Engineer: What surface does the binder cover on this cyanovirin-N domain-containing protein from Monilinia vaccinii-corymbosi? Here are the sequences.

Target: MAKLSFSVLIISLLASVANAQQPTQGAVLGFLDNSICNIPTAFLNNDPGSVDYGKLTVECPPNSGVLRTIWLDKCISVSANGHLQWDAKNPGFLRKCSGCRLVRNRVVECSCSKGFTSIALSDGILFDKDSGNLLCPGGLLTSRS

Starting binder: MNYDDMLEIEFRFPISEDVKIRIVIRIFLDDDGDLVIIIQILITVGGHTIYIMIRIIIPKDDD

The two are predicted to dock like this:
């Protein structure tokens, strides 16, 4: 007899305050690296008419049934050269870009002031298991070095 | 796990000016070889959103 597991997850409309919090010390892996968050559940609200425009939702940890959110517009800016970049101090890319989409649940691609550009989400977003928050410290994560 | 082989199907239903439905279906084999179907439903009403995720796991034949 086949086992069927059915899980329904509903997220409140309340906006999460994605203030920069210091991650726990030590090597830090991005949230999409190896068993930290459930990559196939990553979902970007890319509707400019939505109050949740730019909200990324993902299950963390995998198979926990718990959805975590982060506002990408508070994490990412557009550089002077027109590239998406991690920026926790002066973020804001959605007003400068169009056609943003989540590609293969890992990459945000947009058309911005100088053309097509992309940013890999796991390079700048981590999941802090102690707080239960997705965080964007404002640069590339040190675990990549 | 190699999610590059994951199938993704997206539907958008602009019901009215105020009501939009977006459905994303993702289908893949997990590390155990089970077929996993993720159904993500975003309902937008007057700019406000409700997000629903449905996960269906169909075990492979050789349990």
């Amino acid at each position: 007899m086949a086992k069927l597991s059915f899980s329904v997850l509903i997220i409140s409309l309340l906006a999460s305050v994605a203030n920069a919090q210091q991650p726990t010390q030590g090597a830090v892996l991005g949230f999409l690296d190896n068993s930290i968050c459930n990559i196939p559940t990553a979902f970007l609200n890319n509707d400019p008419g939505s109050v949740d425009y730019g909200k990324l939702t993902v299950e963390c940890p995998p198979n926990s049934g718990v959805l975590r959110t982060i506002w990408l517009d508070k994490c990412i800016s557009v550089s002077a050269n027109g590239h998406l970049q991690w920026d926790a101090k002066n973020p804001g890319f959605l007003r400068k870009c169009s056609g943003c989409r989540l590609v293969r649940n890992r990459v945000v691609e947009c058309s911005c002031s100088k053309g097509f550009t992309s940013i890999a989400l796991s390079d700048g977003i981590l999941f802090d298991k102690d707080s239960g928050n997705l965080l964007c410290p404002g640069g590339l994560l040190t675990s990549r070095s | 796990m190699n999610y590059d082989d994951m199938l993704e199907i997206e539907f958008r239903f602009p019901i009215s000016e105020d009501v939009k439905i977006r459905i994303v279906i993702r289908i893949f084999l997990d590390d155990d070889g089970d077929l996993v179907i993720i159904i993500q439903i975003l309902i937008t009403v007057g700019g406000h959103t409700i997000y629903i995720m449905i996960r269906i796991i169909i075990p492979k034949d050789d349990d």

Analyst: It lays a four-stranded sheet over the target's short helix, I39 to T41, and the neighboring strands and loops. Every structure and binding effect here is a computer prediction, with nothing measured.

Engineer: What does Y51F do, in the binder's fourth strand?

Analyst: It is a predicted gain and becomes the current lead. Both rings rest against the target's F43, T57 and L67. That largely nonpolar patch probably prefers a ring without a hydroxyl, which is costly to bury unpaired.

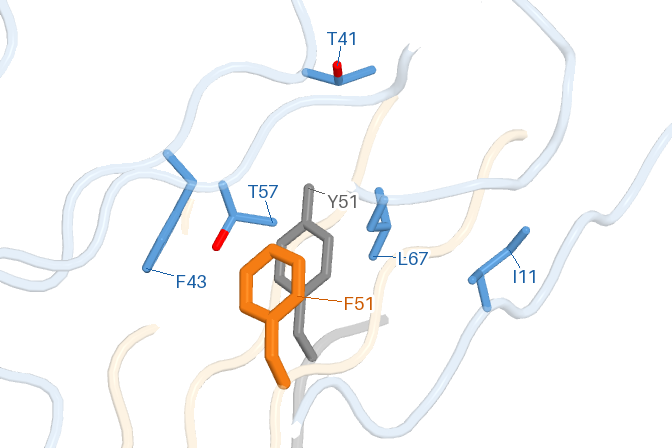
Y51F near the target's F43, T57 and L67, with the old side chain gray, the new one orange and target residues blue. Each close-up shows one of several predicted models, with close polar atoms joined by dashes; only those that persist from model to model count as bonds in the text.

Engineer: And P59A, in the loop after that strand?

Analyst: Predicted binding is about level, so the swap is not kept. Proline has no steady contact, whereas alanine touches the target's K3 and pairs with its backbone. The binder's fourth strand also gains backbone hydrogen bonds to the target's S7 and L9, without evident benefit.

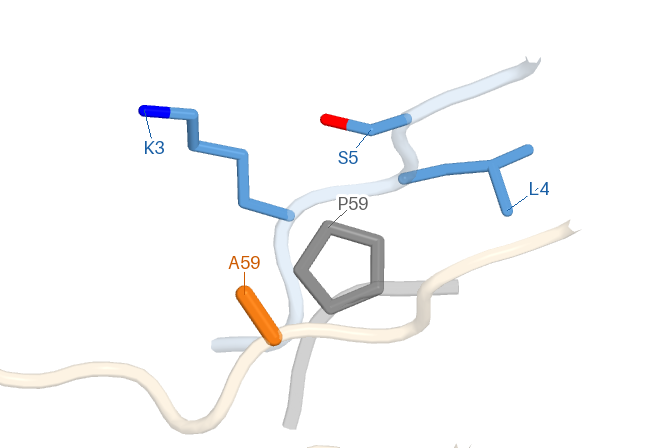
P59A beside the target's K3, L4 and S5.

Engineer: What about L29F, in the second strand?

Analyst: The model sees no real change, and leucine stays. Neither side chain makes lasting contact with the target.

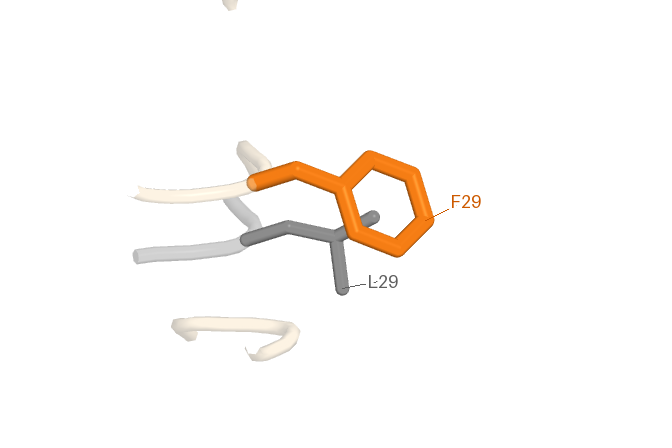
L29F, with no target residue close enough to draw.

Engineer: How does D62L fare, near the binder's C-terminus?

Analyst: It ties with the current lead in the model and is set aside. Leucine reaches the target's A2, where aspartate had no steady partner, and the fourth strand pairs with the backbone of the target's S5 and S7. Extra contact along this N-terminal stretch seems to count for little.

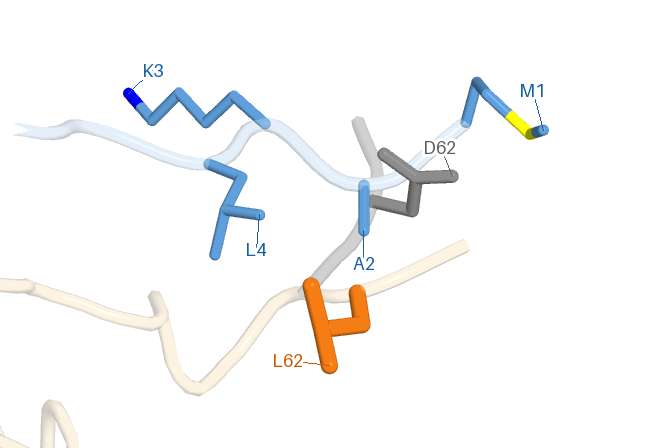
D62L near the target's M1 through L4.

Engineer: What happens with R22T, in the second strand?

Analyst: That variant is less likely to bind, by the model. Arginine lies against the target's F43 and hydrogen-bonds to N46 and the L44 backbone. Threonine keeps none of this, presumably because it is too short.

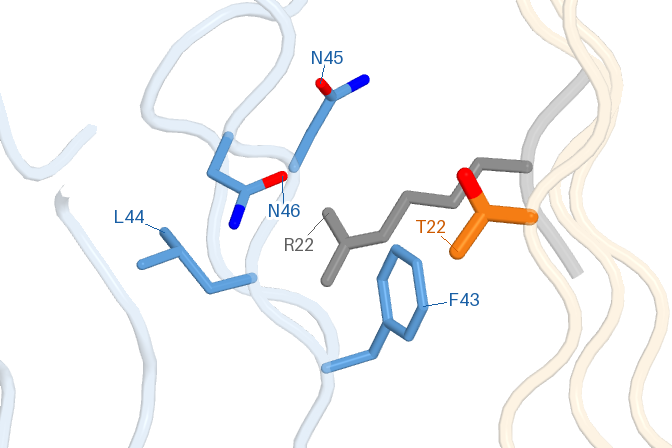
R22T with the target's F43 through N46.

Engineer: And I58Y, in the fourth strand?

Analyst: The prediction hardly moves, so isoleucine remains. Tyrosine touches the target's A2 where isoleucine had no consistent contact, but this brings no apparent advantage.

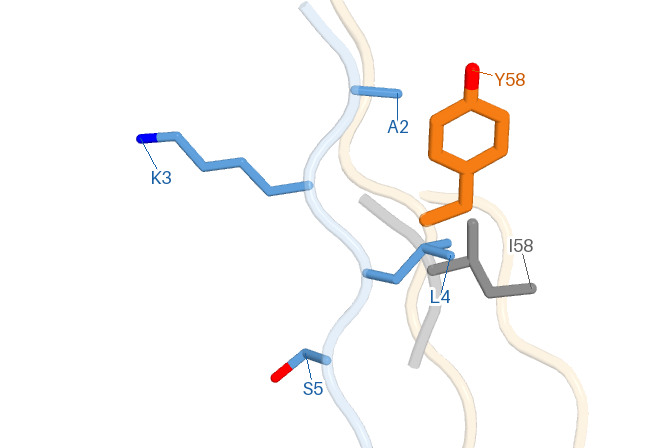
I58Y alongside the target's A2 through S5.

Engineer: What does K20F do, in the second strand?

Analyst: It gives a predicted loss. Lysine forms a salt bridge with the target's D47, which phenylalanine only grazes. An uncharged ring is probably a poor substitute beside that carboxylate.

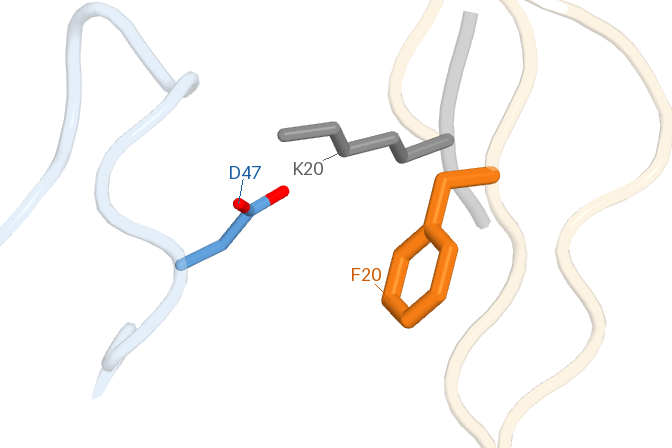
K20F next to the target's D47.

Engineer: How about R12E, in the first strand?

Analyst: The predicted loss is large. Arginine hydrogen-bonds to the target's N46, and with glutamate the model cannot place the binder reliably. Glutamate is shorter, cannot donate that bond and may be repelled by the target's nearby D47.

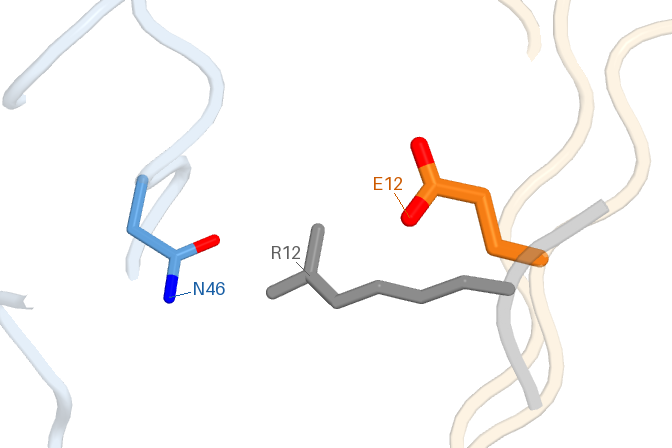
R12E next to the target's N46.

Engineer: What about D4E, F28Y and T49S together?

Analyst: This variant is more likely to bind, by the model, and takes over as the current lead. Binder residue 4, in the opening loop, goes from brushing the target's R104 to a salt bridge with R106. Residue 28, in the second strand, stays against the target's P40. Residue 49, in the fourth, trades a hydrogen bond to the target's D52 for bonds to N45 and S50. The binder's H48 also settles on the target's V51. Better polar pairing may help, but no single swap can be credited.

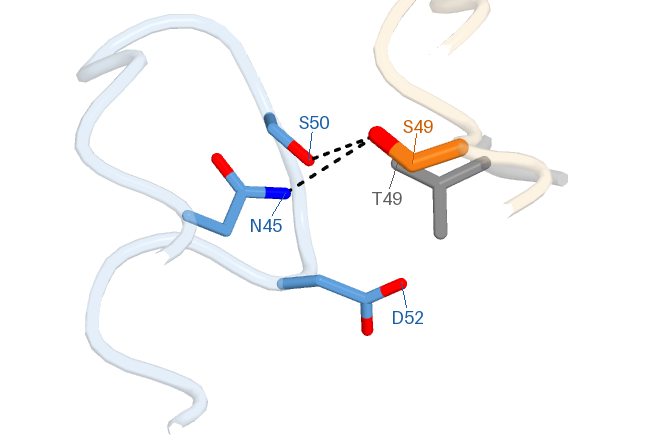
T49S among the target's N45, S50 and D52.

Engineer: And Y3F, E8K and T44Q?

Analyst: By the model, that combination is far less likely to bind. In the current lead, the binder's Y3 rests on the target's I39 and P40. Its E8, in the first strand, skims the target's N105, while T44, in the third, skims D47 and S50. The variant has no dependable placement, so the contacts cannot tell us which swap is responsible.

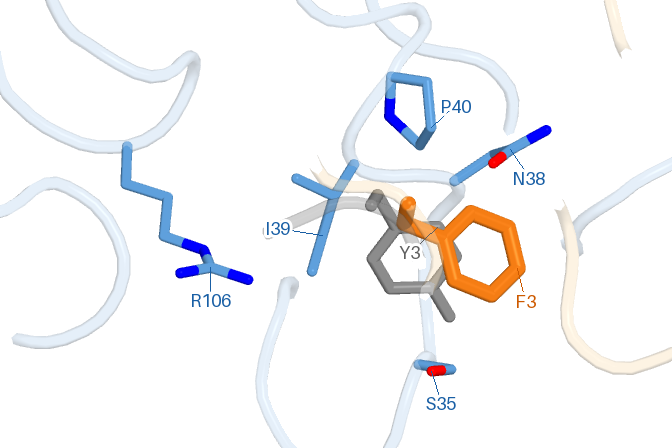
Y3F overlaid on the earlier design's pose, near the target's I39, P40 and R106.

Engineer: What does F51S do?

Analyst: It brings a large predicted loss, leaving the binder's position uncertain. Serine is small and polar, and probably cannot cover the target's F43, T57 and L67 as the ring does. Taken with Y51F, this suggests the site wants nonpolar bulk.

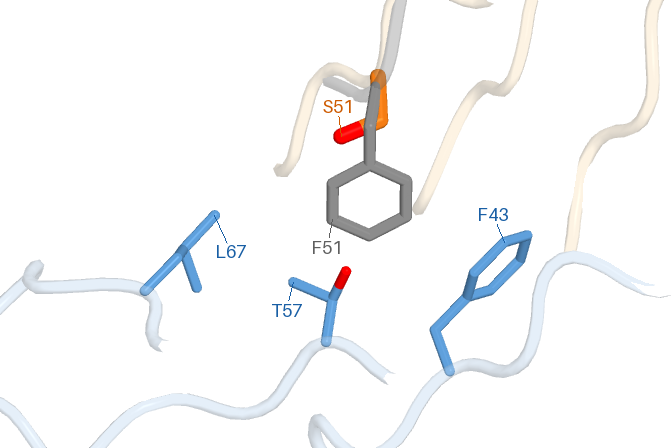
F51S overlaid on the earlier design's pose, facing the target's F43, T57 and L67.

Engineer: And Y3L on its own?

Analyst: Binding looks about as likely as before in the model, so tyrosine stays. Leucine keeps the target's I39 and exchanges P40 for R106, while the binder's M1 meets P40. An aromatic ring appears optional here.

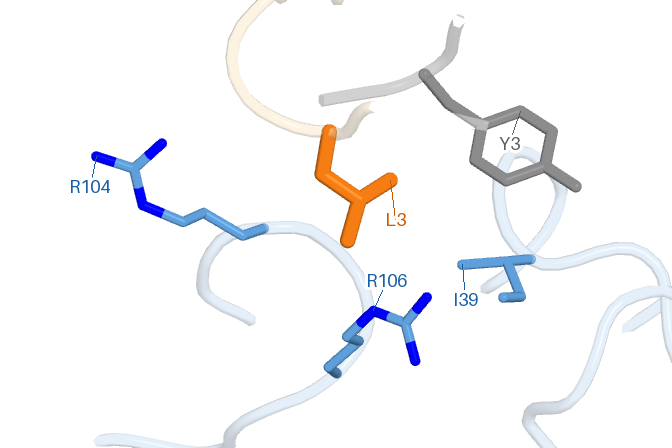
Y3L near the target's I39, R104 and R106, with the old binder overlaid on the new pose.

Engineer: How does R26K fare, in the second strand?

Analyst: It is a large predicted gain, making this the current lead. Both residues hydrogen-bond to the target's N105 and the backbone of P40 and A42, though lysine no longer packs against N105. The binder's I38 now meets the target's P40, while its V24 eases off F43 and its M53 off L67. Lysine's compact tip may fit better at the end of the helix, but the contacts do not explain so large an effect.

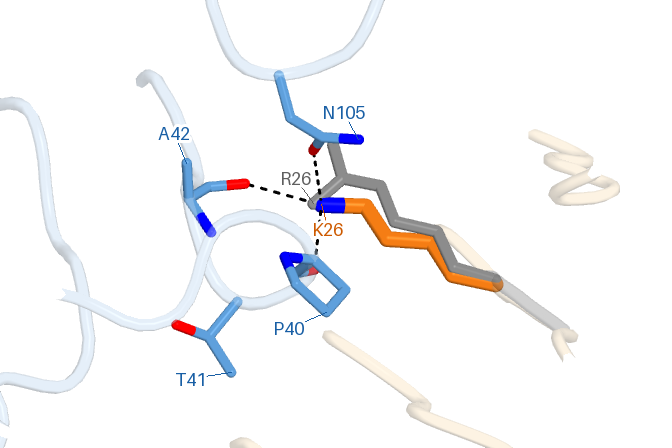
R26K by the target's P40, A42 and N105, with the old binder overlaid on the new pose.

Engineer: What about R55Q, I56L and I58L, all in the fourth strand?

Analyst: Together they make binding much less likely, by the model, which finds no convincing arrangement. In the current lead, R55 forms a salt bridge with the target's E59, and I56 and I58 lie against the target's F6 and L4. Losing the charge could matter, as could losing isoleucines, which favor strands. These effects cannot be separated.

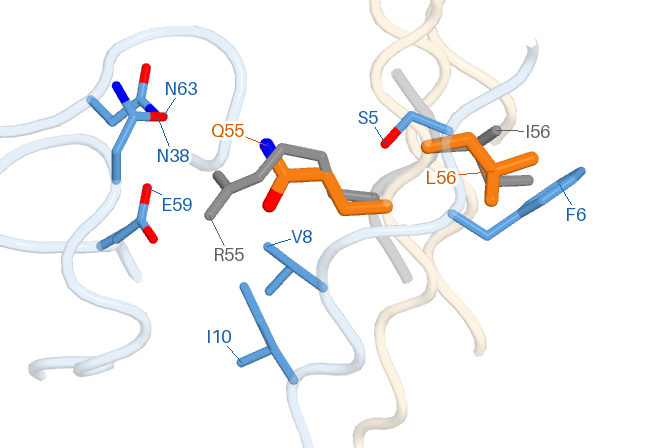
R55Q and I56L overlaid on the earlier design's pose, near target residues including F6 and E59.

Engineer: And V24L, Y28Q and M53L?

Analyst: The result is a large predicted loss. Beforehand, the binder's V24, in the second strand, just reaches the target's F43, while Y28 covers P40 and M53, in the fourth strand, sits on T41. Afterward, no placement is trustworthy. Disturbed packing around the target's helix is plausible, though no individual swap can be blamed.

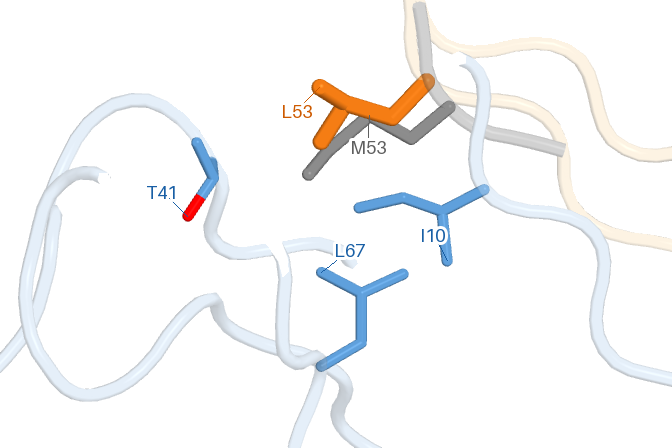
M53L near the target's I10, T41 and L67.

Engineer: What happens with P59L?

Analyst: The model rates it less likely to bind. In the current lead, proline rests on the target's K3, and leucine loses that contact. Since alanine was tolerated in an earlier design, leucine's bulk may be the problem.

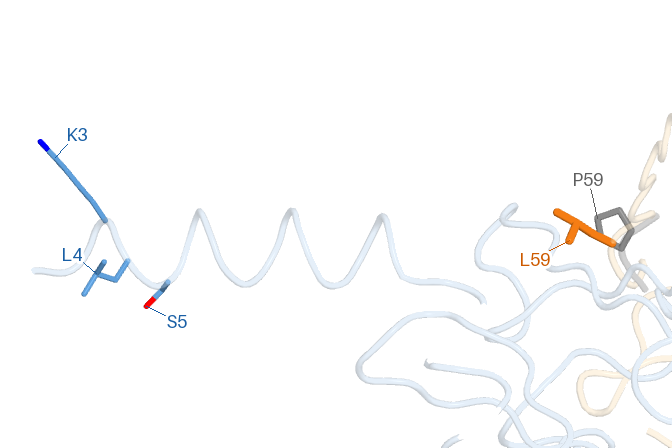
P59L beside the target's K3, L4 and S5.

Engineer: And H48E, in the fourth strand?

Analyst: That is a large predicted loss. Histidine packs against the target's V51, but glutamate scarcely reaches it, and the binder's neighboring S49 loses its hydrogen bond to the target's N45. A carboxylate probably suits valine poorly and may be repelled by the target's D47 and D52.

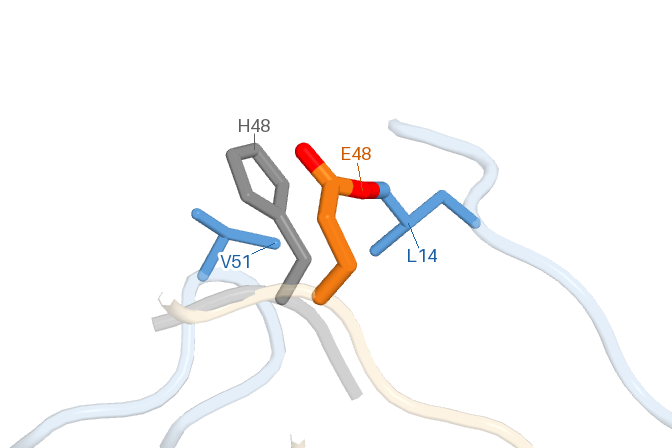
H48E near the target's L14 and V51.

Engineer: Which design is best overall?

Analyst: The one carrying Y51F, D4E, F28Y, T49S and R26K. By the model, it is far more likely to bind than the starting design, and its interface is confidently predicted.

Final binder: MNYEDMLEIEFRFPISEDVKIRIVIKIYLDDDGDLVIIIQILITVGGHSIFIMIRIIIPKDDD

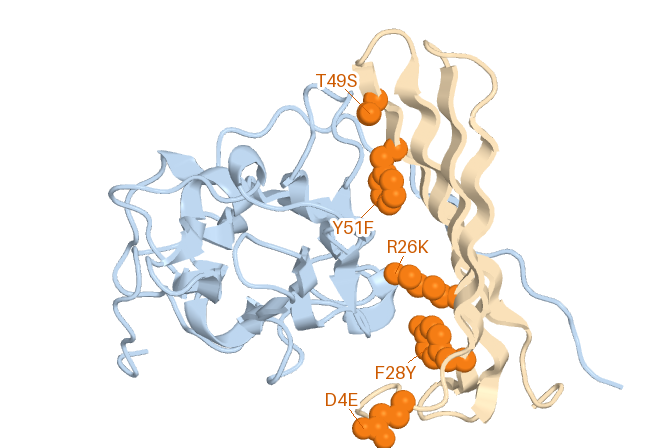
The final complex, with the target pale blue, the binder pale orange and side chains that differ from the start as orange spheres.

Engineer: So what does this target want from a binder?

Analyst: The predictions favor nonpolar packing flanked by well-placed polar groups. On the binder, that means phenylalanine at 51 over the target's F43, T57 and L67, and lysine at 26 reaching N105 and the backbone of P40 and A42. They favor arginines at 12 and 22 for the target's N46, with R22 also covering F43, plus lysine at 20 for D47 and histidine at 48 against V51.

The binder's Y28 on the target's P40, S49 bonding to N45 and S50, M53 on T41 and R55 paired with E59 complete the picture, though their swaps come only in groups. The predictions disfavor glutamate at binder positions 12 and 48, small polar residues at 22 and 51, an uncharged ring at 20 and leucine at 59. Simply adding contacts with the target's N-terminal stretch brings no predicted gain.